A binder for this site has to cover exposed hydrophobic side chains while accommodating the charged and polar groups around them. The target is an addiction module toxin of the RelE/StbE family, from the Terrabacteria group.

Target sequence: MKVVWNNRFKRAFKKLIKKNHELQNKITTVLILLSEDPFTPSLKSHKLTGNLSELWSCSVSYDCRIIFTFSQDKNSEESLIILVDIGSHDEVY

Starting minibinder, 85 residues: QSWAIRKILFEAEFVEETLEEIKFEDAEEVAELFRRVIRRMERRGLTDEDMELVQKLFNIVLFTDDDEKALKKIKKILKKELAAQ

Structure prediction before any mutation:
């Protein structure tokens, strides 16, 4: 699946790794796993409920997760993962 | 199989796609320079220095807010790499 970075995710990612450079490699690892199979067990991907029920969450570390959604490129019919946000539980929920 | 190779291929694809999406007058030239560097790496096999280069370009694309500044940084790096063989 193709991974698309939205601007909110890019800003959150930049802010997060300024505080902790070691998270860059962990996040890149999760992004590669998402692109290969978003349901890889270590990701613990689950669908969020409530007003934004089309959003999913996966784990990067104890208090770090990525919020994403599925989409489809209408031109190529390729499945997309759109990265929406990253951070702690309090920051992304 | 190596995880390092999968990571570098992911990062290289992201850099190429980002360069192709930039709407600025020399973006096409920089994208072509990037493709030339990648083709050279593919022919000779990836070294540790190649992996560091791809990672450096990936970080520039992520952390440089201004597309023109990103293109200038990337262009300078790619020209130096092609000149060094």
């Amino acid at each position: 699946m193709k991974v698309v970075w939205n601007n909110r995710f890019k800003r959150a990612f930049k802010k997060l790794i300024k505080k902790n450079h070691e998270l860059q490699n962990k996040i890149t690892t999760v992004l590669i796993l998402l692109s290969e199979d978003p349901f890889t067990p270590s990701l613990k991907s689950h669908k969020l409920t409530g007003n934004l029920s089309e959003l999913w969450s996966c784990s990067v570390s104890y208090d770090c997760r990525i919020i994403f959604t599925f989409s489809q490129d209408k031109n190529s019919e390729e499945s997309l993962i759109i990265l929406v946000d990253i951070g702690s539980h309090d920051e992304v929920y | 199989q190596s995880w390092a190779i999968r990571k570098i291929l992911f990062e290289a694809e992201f850099v190429e796609e980002t360069l192709e999406e930039i709407k600025f007058e020399d973006a096409e030239e920089v994208a072509e320079l990037f493709r030339r560097v990648i083709r050279r790496m593919e022919r000779r096999g990836l070294t540790d220095e190649d992996m560091e280069l791809v990672q450096k370009l990936f970080n520039i694309v992520l952390f440089t807010d201004d597309d023109e500044k990103a293109l200038k940084k990337i262009k300078k790096i790619l020209k130096k790499e092609l000149a060094a063989q």

All structures and effects here are computed rather than measured, with each outcome reflecting how a model rates the predicted interface. Every swap is made in the binder, on the running best, and carries forward only if its design takes over that role.

## Design 1: position 63

Q: Binder Phe63, in helix 3, rests against target Lys14 and Ile17. What does Phe63→Ala do?

A: Predicted affinity is about the same. Alanine only grazes target Lys18, while contacts shift along binder helix 1. The ring appears dispensable.

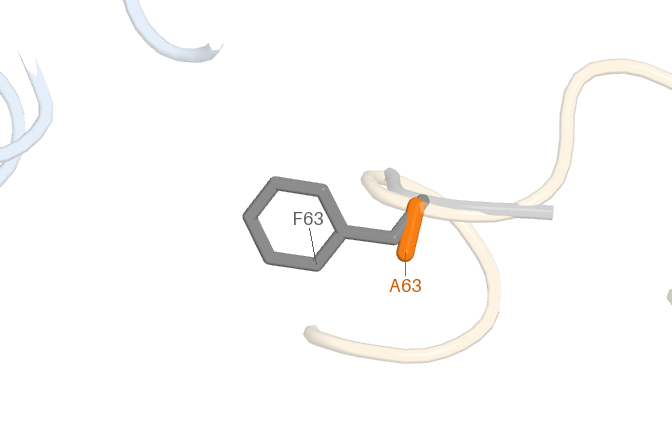
Phe63→Ala, with the old binder overlaid on the new pose, the old side chain gray and the new orange; target residues, blue elsewhere, are too distant to appear. Only one of the repeated predictions is pictured each time, with dashes for its possible hydrogen bonds; the text follows the consensus of the predictions, so the two can differ.

## Design 2: position 7

Q: Binder Lys7, in helix 1, hydrogen-bonds to target Asn25 and touches Thr28 and Ile32. How does Lys7→Asp fare?

A: The design is predicted to bind more weakly. Its pose is uncertain, but lost reach or reversed charge could be responsible.

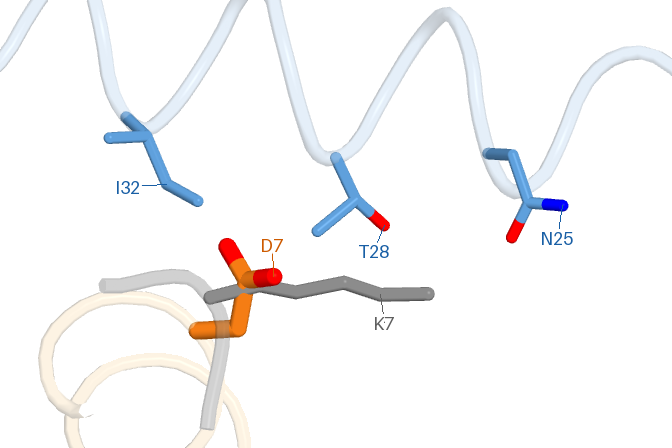
Lys7→Asp with target Asn25, Thr28 and Ile32.

## Design 3: positions 55 and 63

Q: In binder helix 3, Gln55 has no stable target contact, and Phe63 meets target Lys14 and Ile17. What follows from Gln55→Lys with Phe63→Met?

A: The pair is computed to be neutral. Lys55 finds no steady partner, and Met63 lies against target Lys14 and Lys18, again suggesting the ring is optional.

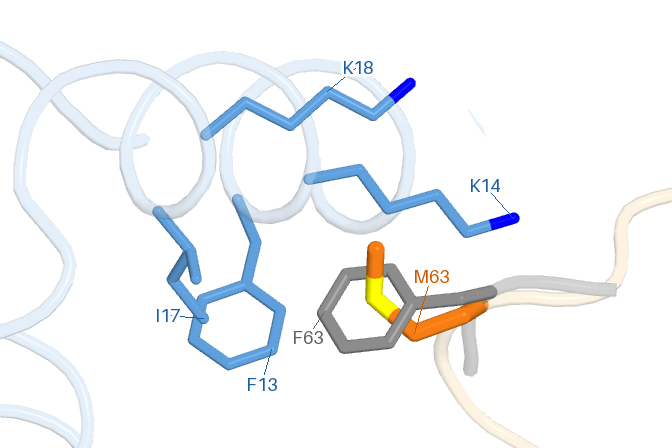
Phe63→Met with target Phe13, Lys14, Ile17 and Lys18.

## Design 4: position 17

Q: Binder Glu17, in helix 1, just brushes target Lys2. What does Glu17→Tyr do?

A: Predicted binding hardly changes. No reliable pose emerges, so tyrosine's contacts are unknown.

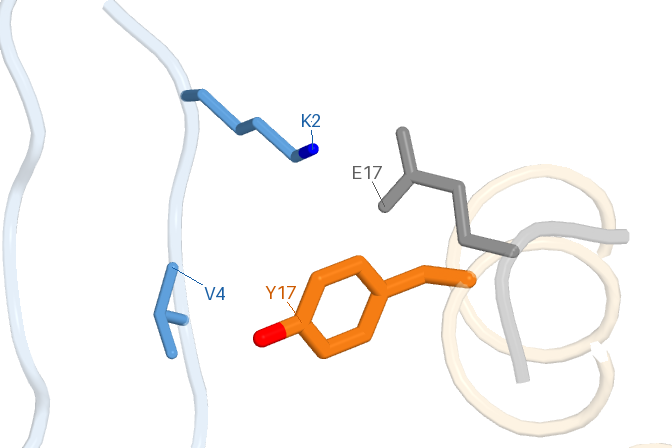
Glu17→Tyr with target Lys2 and Val4.

## Design 5: position 17

Q: From the same faint contact with target Lys2, how does Glu17→Trp fare?

A: Predicted affinity stays level. Tryptophan hydrogen-bonds to target Asn7 and leans on Lys10 and Arg11. The contacts do not explain why this brings no gain.

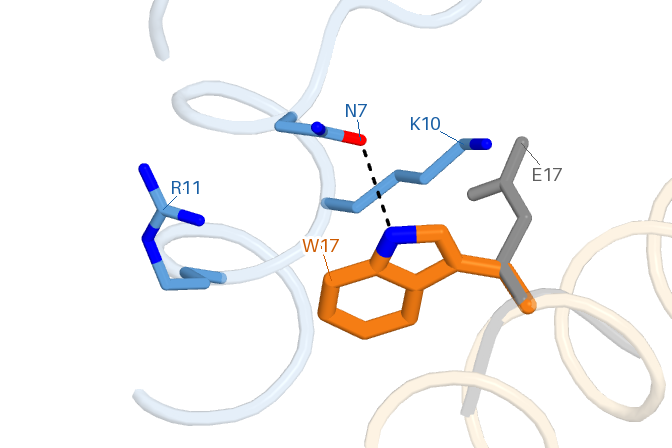
Glu17→Trp with target Asn7, Lys10 and Arg11, the old binder overlaid on the new pose.

## Design 6: positions 11 and 17

Q: In binder helix 1, Glu11 lacks a steady partner and Glu17 skims target Lys2. What about Glu11→Leu with Glu17→Ser?

A: This design is predicted to bind more tightly and becomes the running best. Leu11 grazes target Thr28, and Ser17 target Lys10. Binder Phe10, Phe14 and Leu62 gain contacts with target Val3, Lys10 and Lys14, respectively. Shedding two carboxylates may let the binder settle closer, though neither swap can be credited alone.

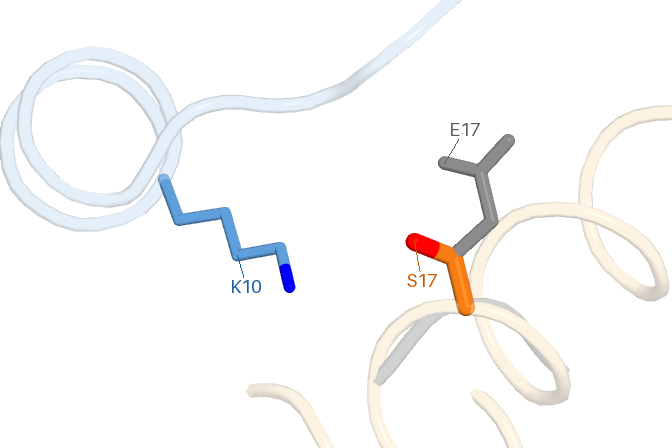
Glu17→Ser with target Lys10, the old binder overlaid on the new pose.

## Design 7: position 7

Q: Binder Lys7 now hydrogen-bonds to target Asn25 and touches Thr28. What does Lys7→Arg do?

A: It is expected to make little difference. Arginine keeps the contact with target Thr28 without the hydrogen bond, so a long, positive side chain may matter more than that bond.

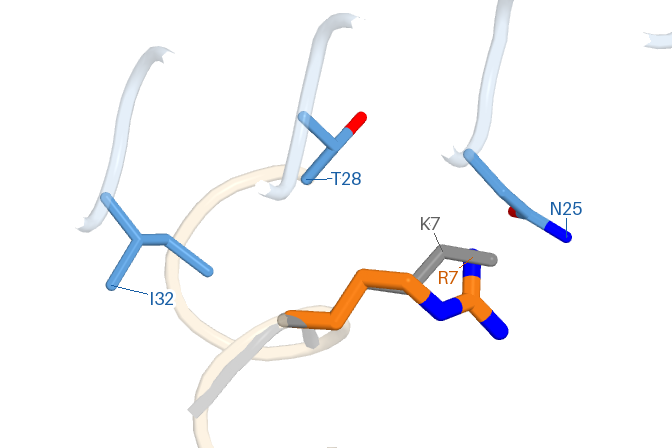
Lys7→Arg with target Asn25, Thr28 and Ile32.

## Design 8: positions 21 and 63

Q: Binder Glu21, in helix 1, forms a salt bridge with target Lys10, and Phe63 now meets target Ile17 and Lys18. How does Glu21→Asp with Phe63→Asn fare?

A: Predicted affinity is higher, and both swaps join the running best. Asp21 keeps the bridge, while Asn63 only brushes target Lys18. Binder Ser17 gains contact with target Trp5, and backbone hydrogen bonds link Ser17 to target Lys10 and binder Leu62 to target Lys18. The smaller side chains may together allow a closer fit.

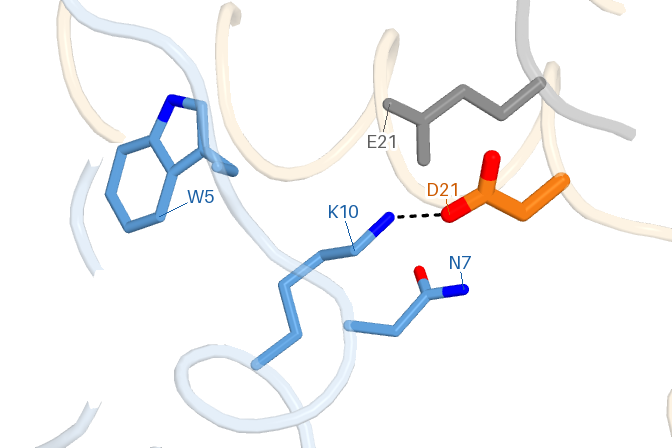
Glu21→Asp with target Trp5, Asn7 and Lys10.

## Design 9: positions 13 and 17

Q: In binder helix 1, Glu13 grazes target Trp5, while Ser17 rests on that ring and hydrogen-bonds to target Lys10. What follows from Glu13→Val with Ser17→Asp?

A: The pair is predicted to diminish binding sharply. Both new residues make only faint contact, and position 17 loses its hydrogen bonds, as does binder Leu62. Those losses, or valine's poor fit to helices, may be the cause.

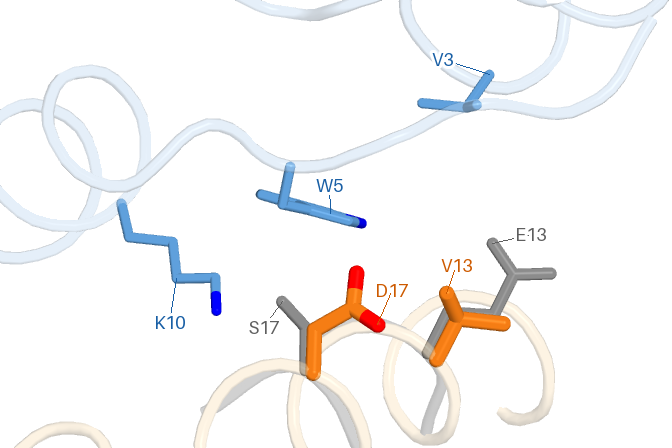
Ser17→Asp and Glu13→Val with target Val3, Trp5 and Lys10.

## Design 10: positions 13 and 65

Q: Binder Glu13 skims target Trp5, and Asp65, in a binder loop, forms a salt bridge with target Lys18. What about Glu13→Gln with Asp65→Gln?

A: This is computed to be unfavorable. Gln13 brushes target Val3 and Trp5, and Gln65 scarcely reaches target Lys18. The lost bridge is a plausible cause, though neither swap is tested alone.

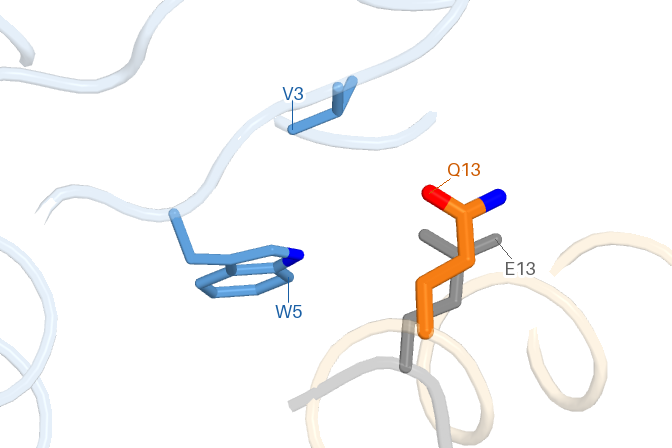
Glu13→Gln with target Val3 and Trp5.

## Design 11: positions 7 and 62

Q: Binder Lys7 touches target Thr28 and hydrogen-bonds to Thr29. Binder Leu62, in helix 3, meets target Lys14 and Ile17, with a backbone hydrogen bond to Lys18. What do Lys7→Glu and Leu62→Asn do?

A: Predicted affinity is far lower, and the binder cannot be placed reliably. Charge reversal and lost hydrophobic packing could both contribute.

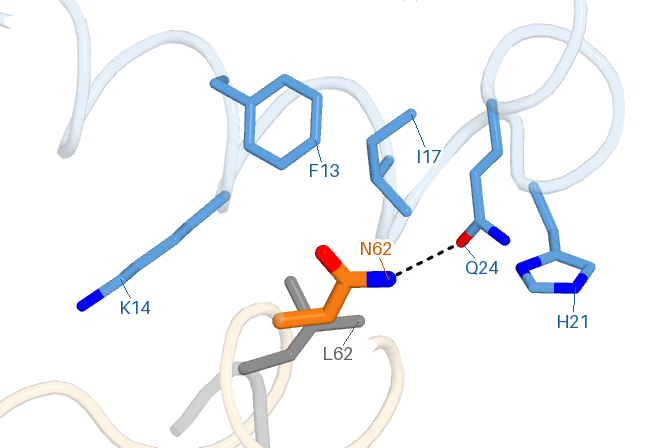
Leu62→Asn with target Phe13, Lys14, Ile17, His21 and Gln24.

## Design 12: positions 14 and 17

Q: Binder Phe14, in helix 1, sits among target Trp5, Lys10, Phe13 and Lys14, and binder Ser17 engages the first two. How does Phe14→Tyr with Ser17→Thr fare?

A: The design is predicted to bind much more weakly, with no dependable pose. An added hydroxyl and methyl may crowd a snug patch, but their effects cannot be separated.

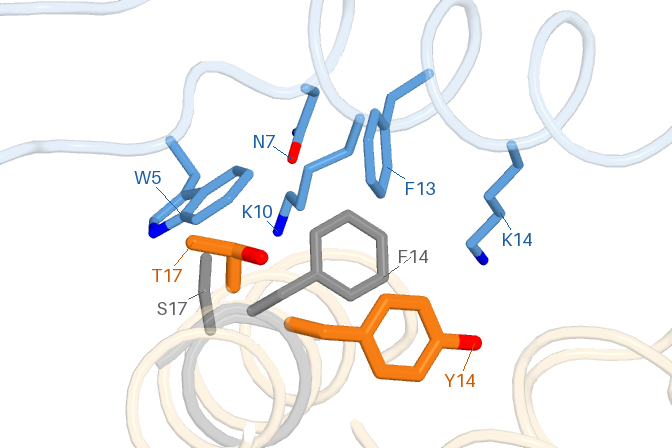
Phe14→Tyr and Ser17→Thr, overlaid on the earlier pose, with target Trp5, Asn7, Lys10, Phe13 and Lys14.

## Design 13: position 61

Q: Binder Val61, in helix 3, lightly touches target Lys14. What does Val61→Ile do?

A: It is expected to help, and joins the running best. Isoleucine's own contact stays light, but binder Leu11 settles against target Thr28 and binder Gln55 hydrogen-bonds to target Gln24, while binder Leu62 loses its backbone bond. The benefit may be indirect.

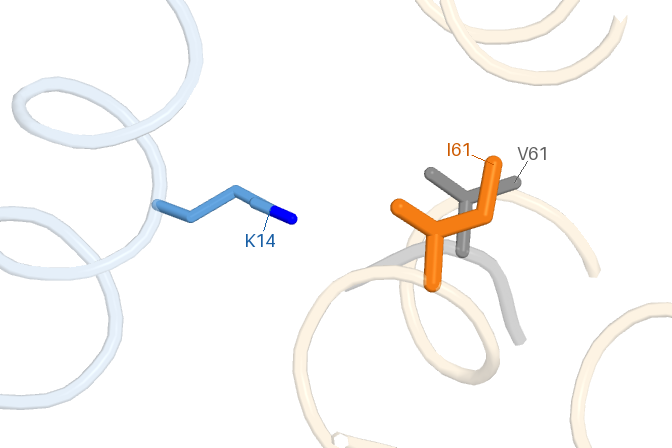
Val61→Ile with target Lys14.

## Design 14: position 62

Q: Binder Leu62 lies against target Lys14, Ile17 and Lys18. What follows from Leu62→Ala?

A: The swap is computed to be strongly unfavorable, and the pose becomes uncertain. Alanine is probably too short to cover the target's isoleucine and the hydrocarbon stems of its lysines.

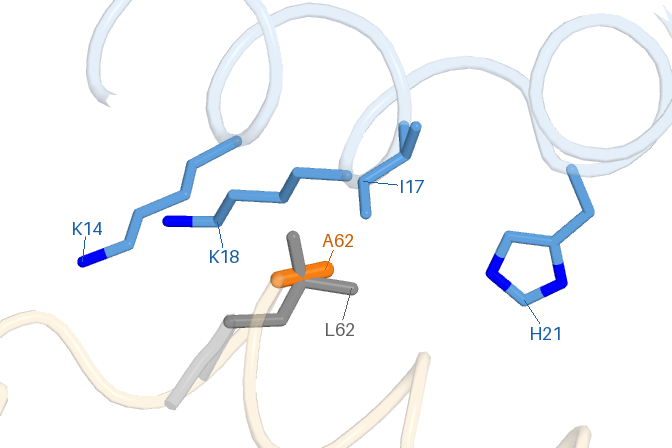
Leu62→Ala with target Lys14, Ile17, Lys18 and His21.

## Design 15: positions 7 and 14

Q: Binder Lys7 hydrogen-bonds to target Asn25 and Thr29 and touches Thr28. Binder Phe14 meets target Trp5, Lys10, Phe13 and Lys14. What about Lys7→Arg with Phe14→Arg?

A: Predicted affinity is much lower. The binder shifts, with Arg7 reaching target Asn25 and Ile32, and Arg14 retaining only target Trp5. Since Lys7→Arg is neutral in design 7, the likelier cause is trading a ring for a positive charge beside target lysines.

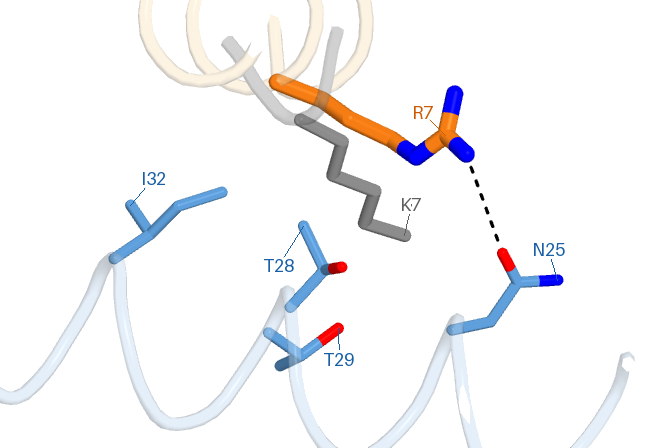
Lys7→Arg with target Asn25, Thr28, Thr29 and Ile32.

## Design 16: positions 3 and 6

Q: In binder helix 1, Trp3 covers target Thr29, Ile32 and Leu33. Binder Arg6 touches target Ile32 and forms a salt bridge with Glu36. What do Trp3→Ala and Arg6→Ala do?

A: They are expected to hurt badly. The alanines reach only target Ile32, Ala3 faintly. Losing the bridge along with much of the packing probably loosens this end of the helix.

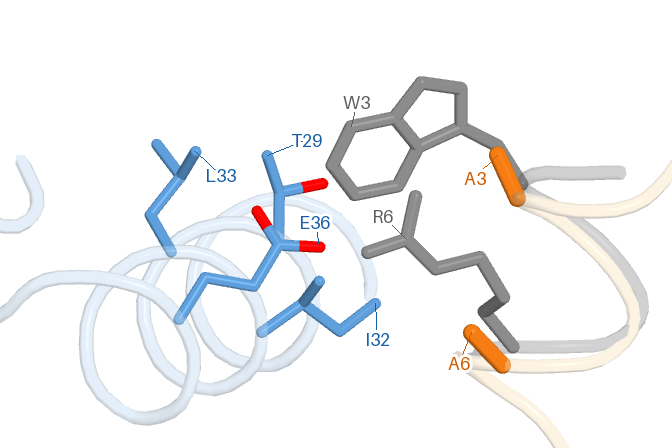
Trp3→Ala and Arg6→Ala with target Thr29, Ile32, Leu33 and Glu36.

## Design 17: positions 3 and 6

Q: Starting from that same packing and salt bridge, how does Trp3→Leu with Arg6→Lys fare?

A: Predicted affinity is essentially unchanged. Leu3 only grazes target Ile32, but Lys6 keeps both of arginine's contacts. Set beside design 16, this suggests the bridge matters more than the large ring.

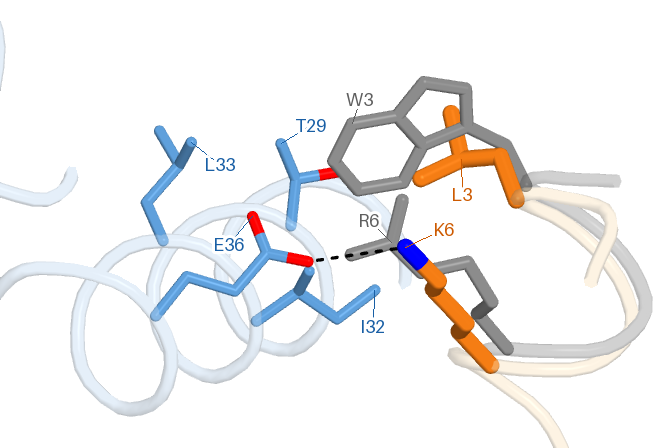
Arg6→Lys and Trp3→Leu with target Thr29, Ile32, Leu33 and Glu36.

## Design 18: position 7

Q: Binder Lys7 lies along target Thr28 and Thr29, hydrogen-bonding to Asn25 and Thr29. What does Lys7→Met do?

A: It is predicted to diminish binding greatly, leaving no trustworthy pose. Methionine is similarly long but uncharged, so the charged, hydrogen-donating tip shared by lysine and arginine seems important.

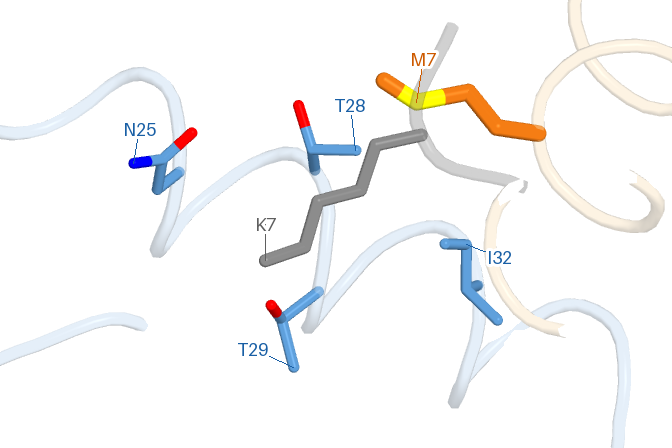
Lys7→Met with target Asn25, Thr28, Thr29 and Ile32.

## Design 19: position 10

Q: Binder Phe10, in helix 1, rests on target Val3, Trp5, Leu31 and Ile32. What follows from Phe10→Met?

A: The swap is predicted to boost binding greatly, giving a new running best. Methionine keeps these contacts except target Val3. Binder Glu13 now presses on target Trp5, while binder Lys7 loses its bond to target Thr29. A flexible chain may fit better than a rigid ring, though the contacts alone do not explain so large a gain.

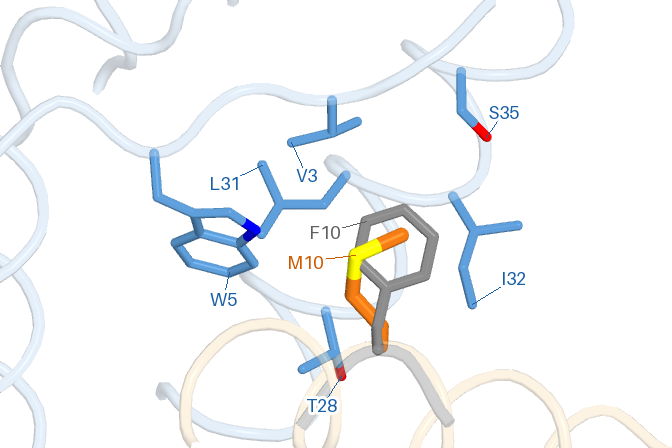
Phe10→Met with target Val3, Trp5, Thr28, Leu31, Ile32 and Ser35.

## The resulting binder

Design 19 is the best overall, with far higher predicted affinity than the start. It carries Phe10→Met, Glu11→Leu, Glu17→Ser, Glu21→Asp, Val61→Ile and Phe63→Asn.

Final sequence: QSWAIRKILMLAEFVESTLEDIKFEDAEEVAELFRRVIRRMERRGLTDEDMELVQKLFNIILNTDDDEKALKKIKKILKKELAAQ

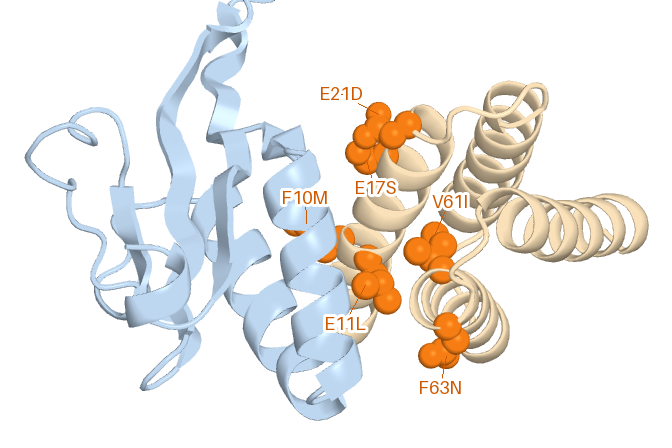
The final complex, with the target pale blue, the binder pale orange and side chains that differ from the start as orange spheres.

## What this target wants

The predictions favor a hydrophobic center on the binder: flexible Met10 against target Trp5, Leu31 and Ile32; Phe14 among target Trp5, Lys10, Phe13 and Lys14; and Leu62 against target Lys14. Binder Leu11 and Phe58 add packing on target Phe13, and isoleucine is preferred to valine at binder position 61.

Around that center, they favor lysine or arginine at binder positions 6 and 7, facing target Glu36 and Thr28, respectively. The best design also places acids at 21 and 65, opposite target Lys10 and Lys18, and a small hydrogen-bonding serine at 17, although support for these comes from paired swaps. Aromatic rings at binder positions 3 and 63 appear optional.

The predictions disfavor an acidic or nonpolar residue at binder position 7 and trimming Leu62 to alanine. On the less certain evidence of paired swaps, they also argue against putting polar groups at 14 or 62, replacing Ser17 with aspartate or threonine, and giving up the salt bridges at the edges of the site.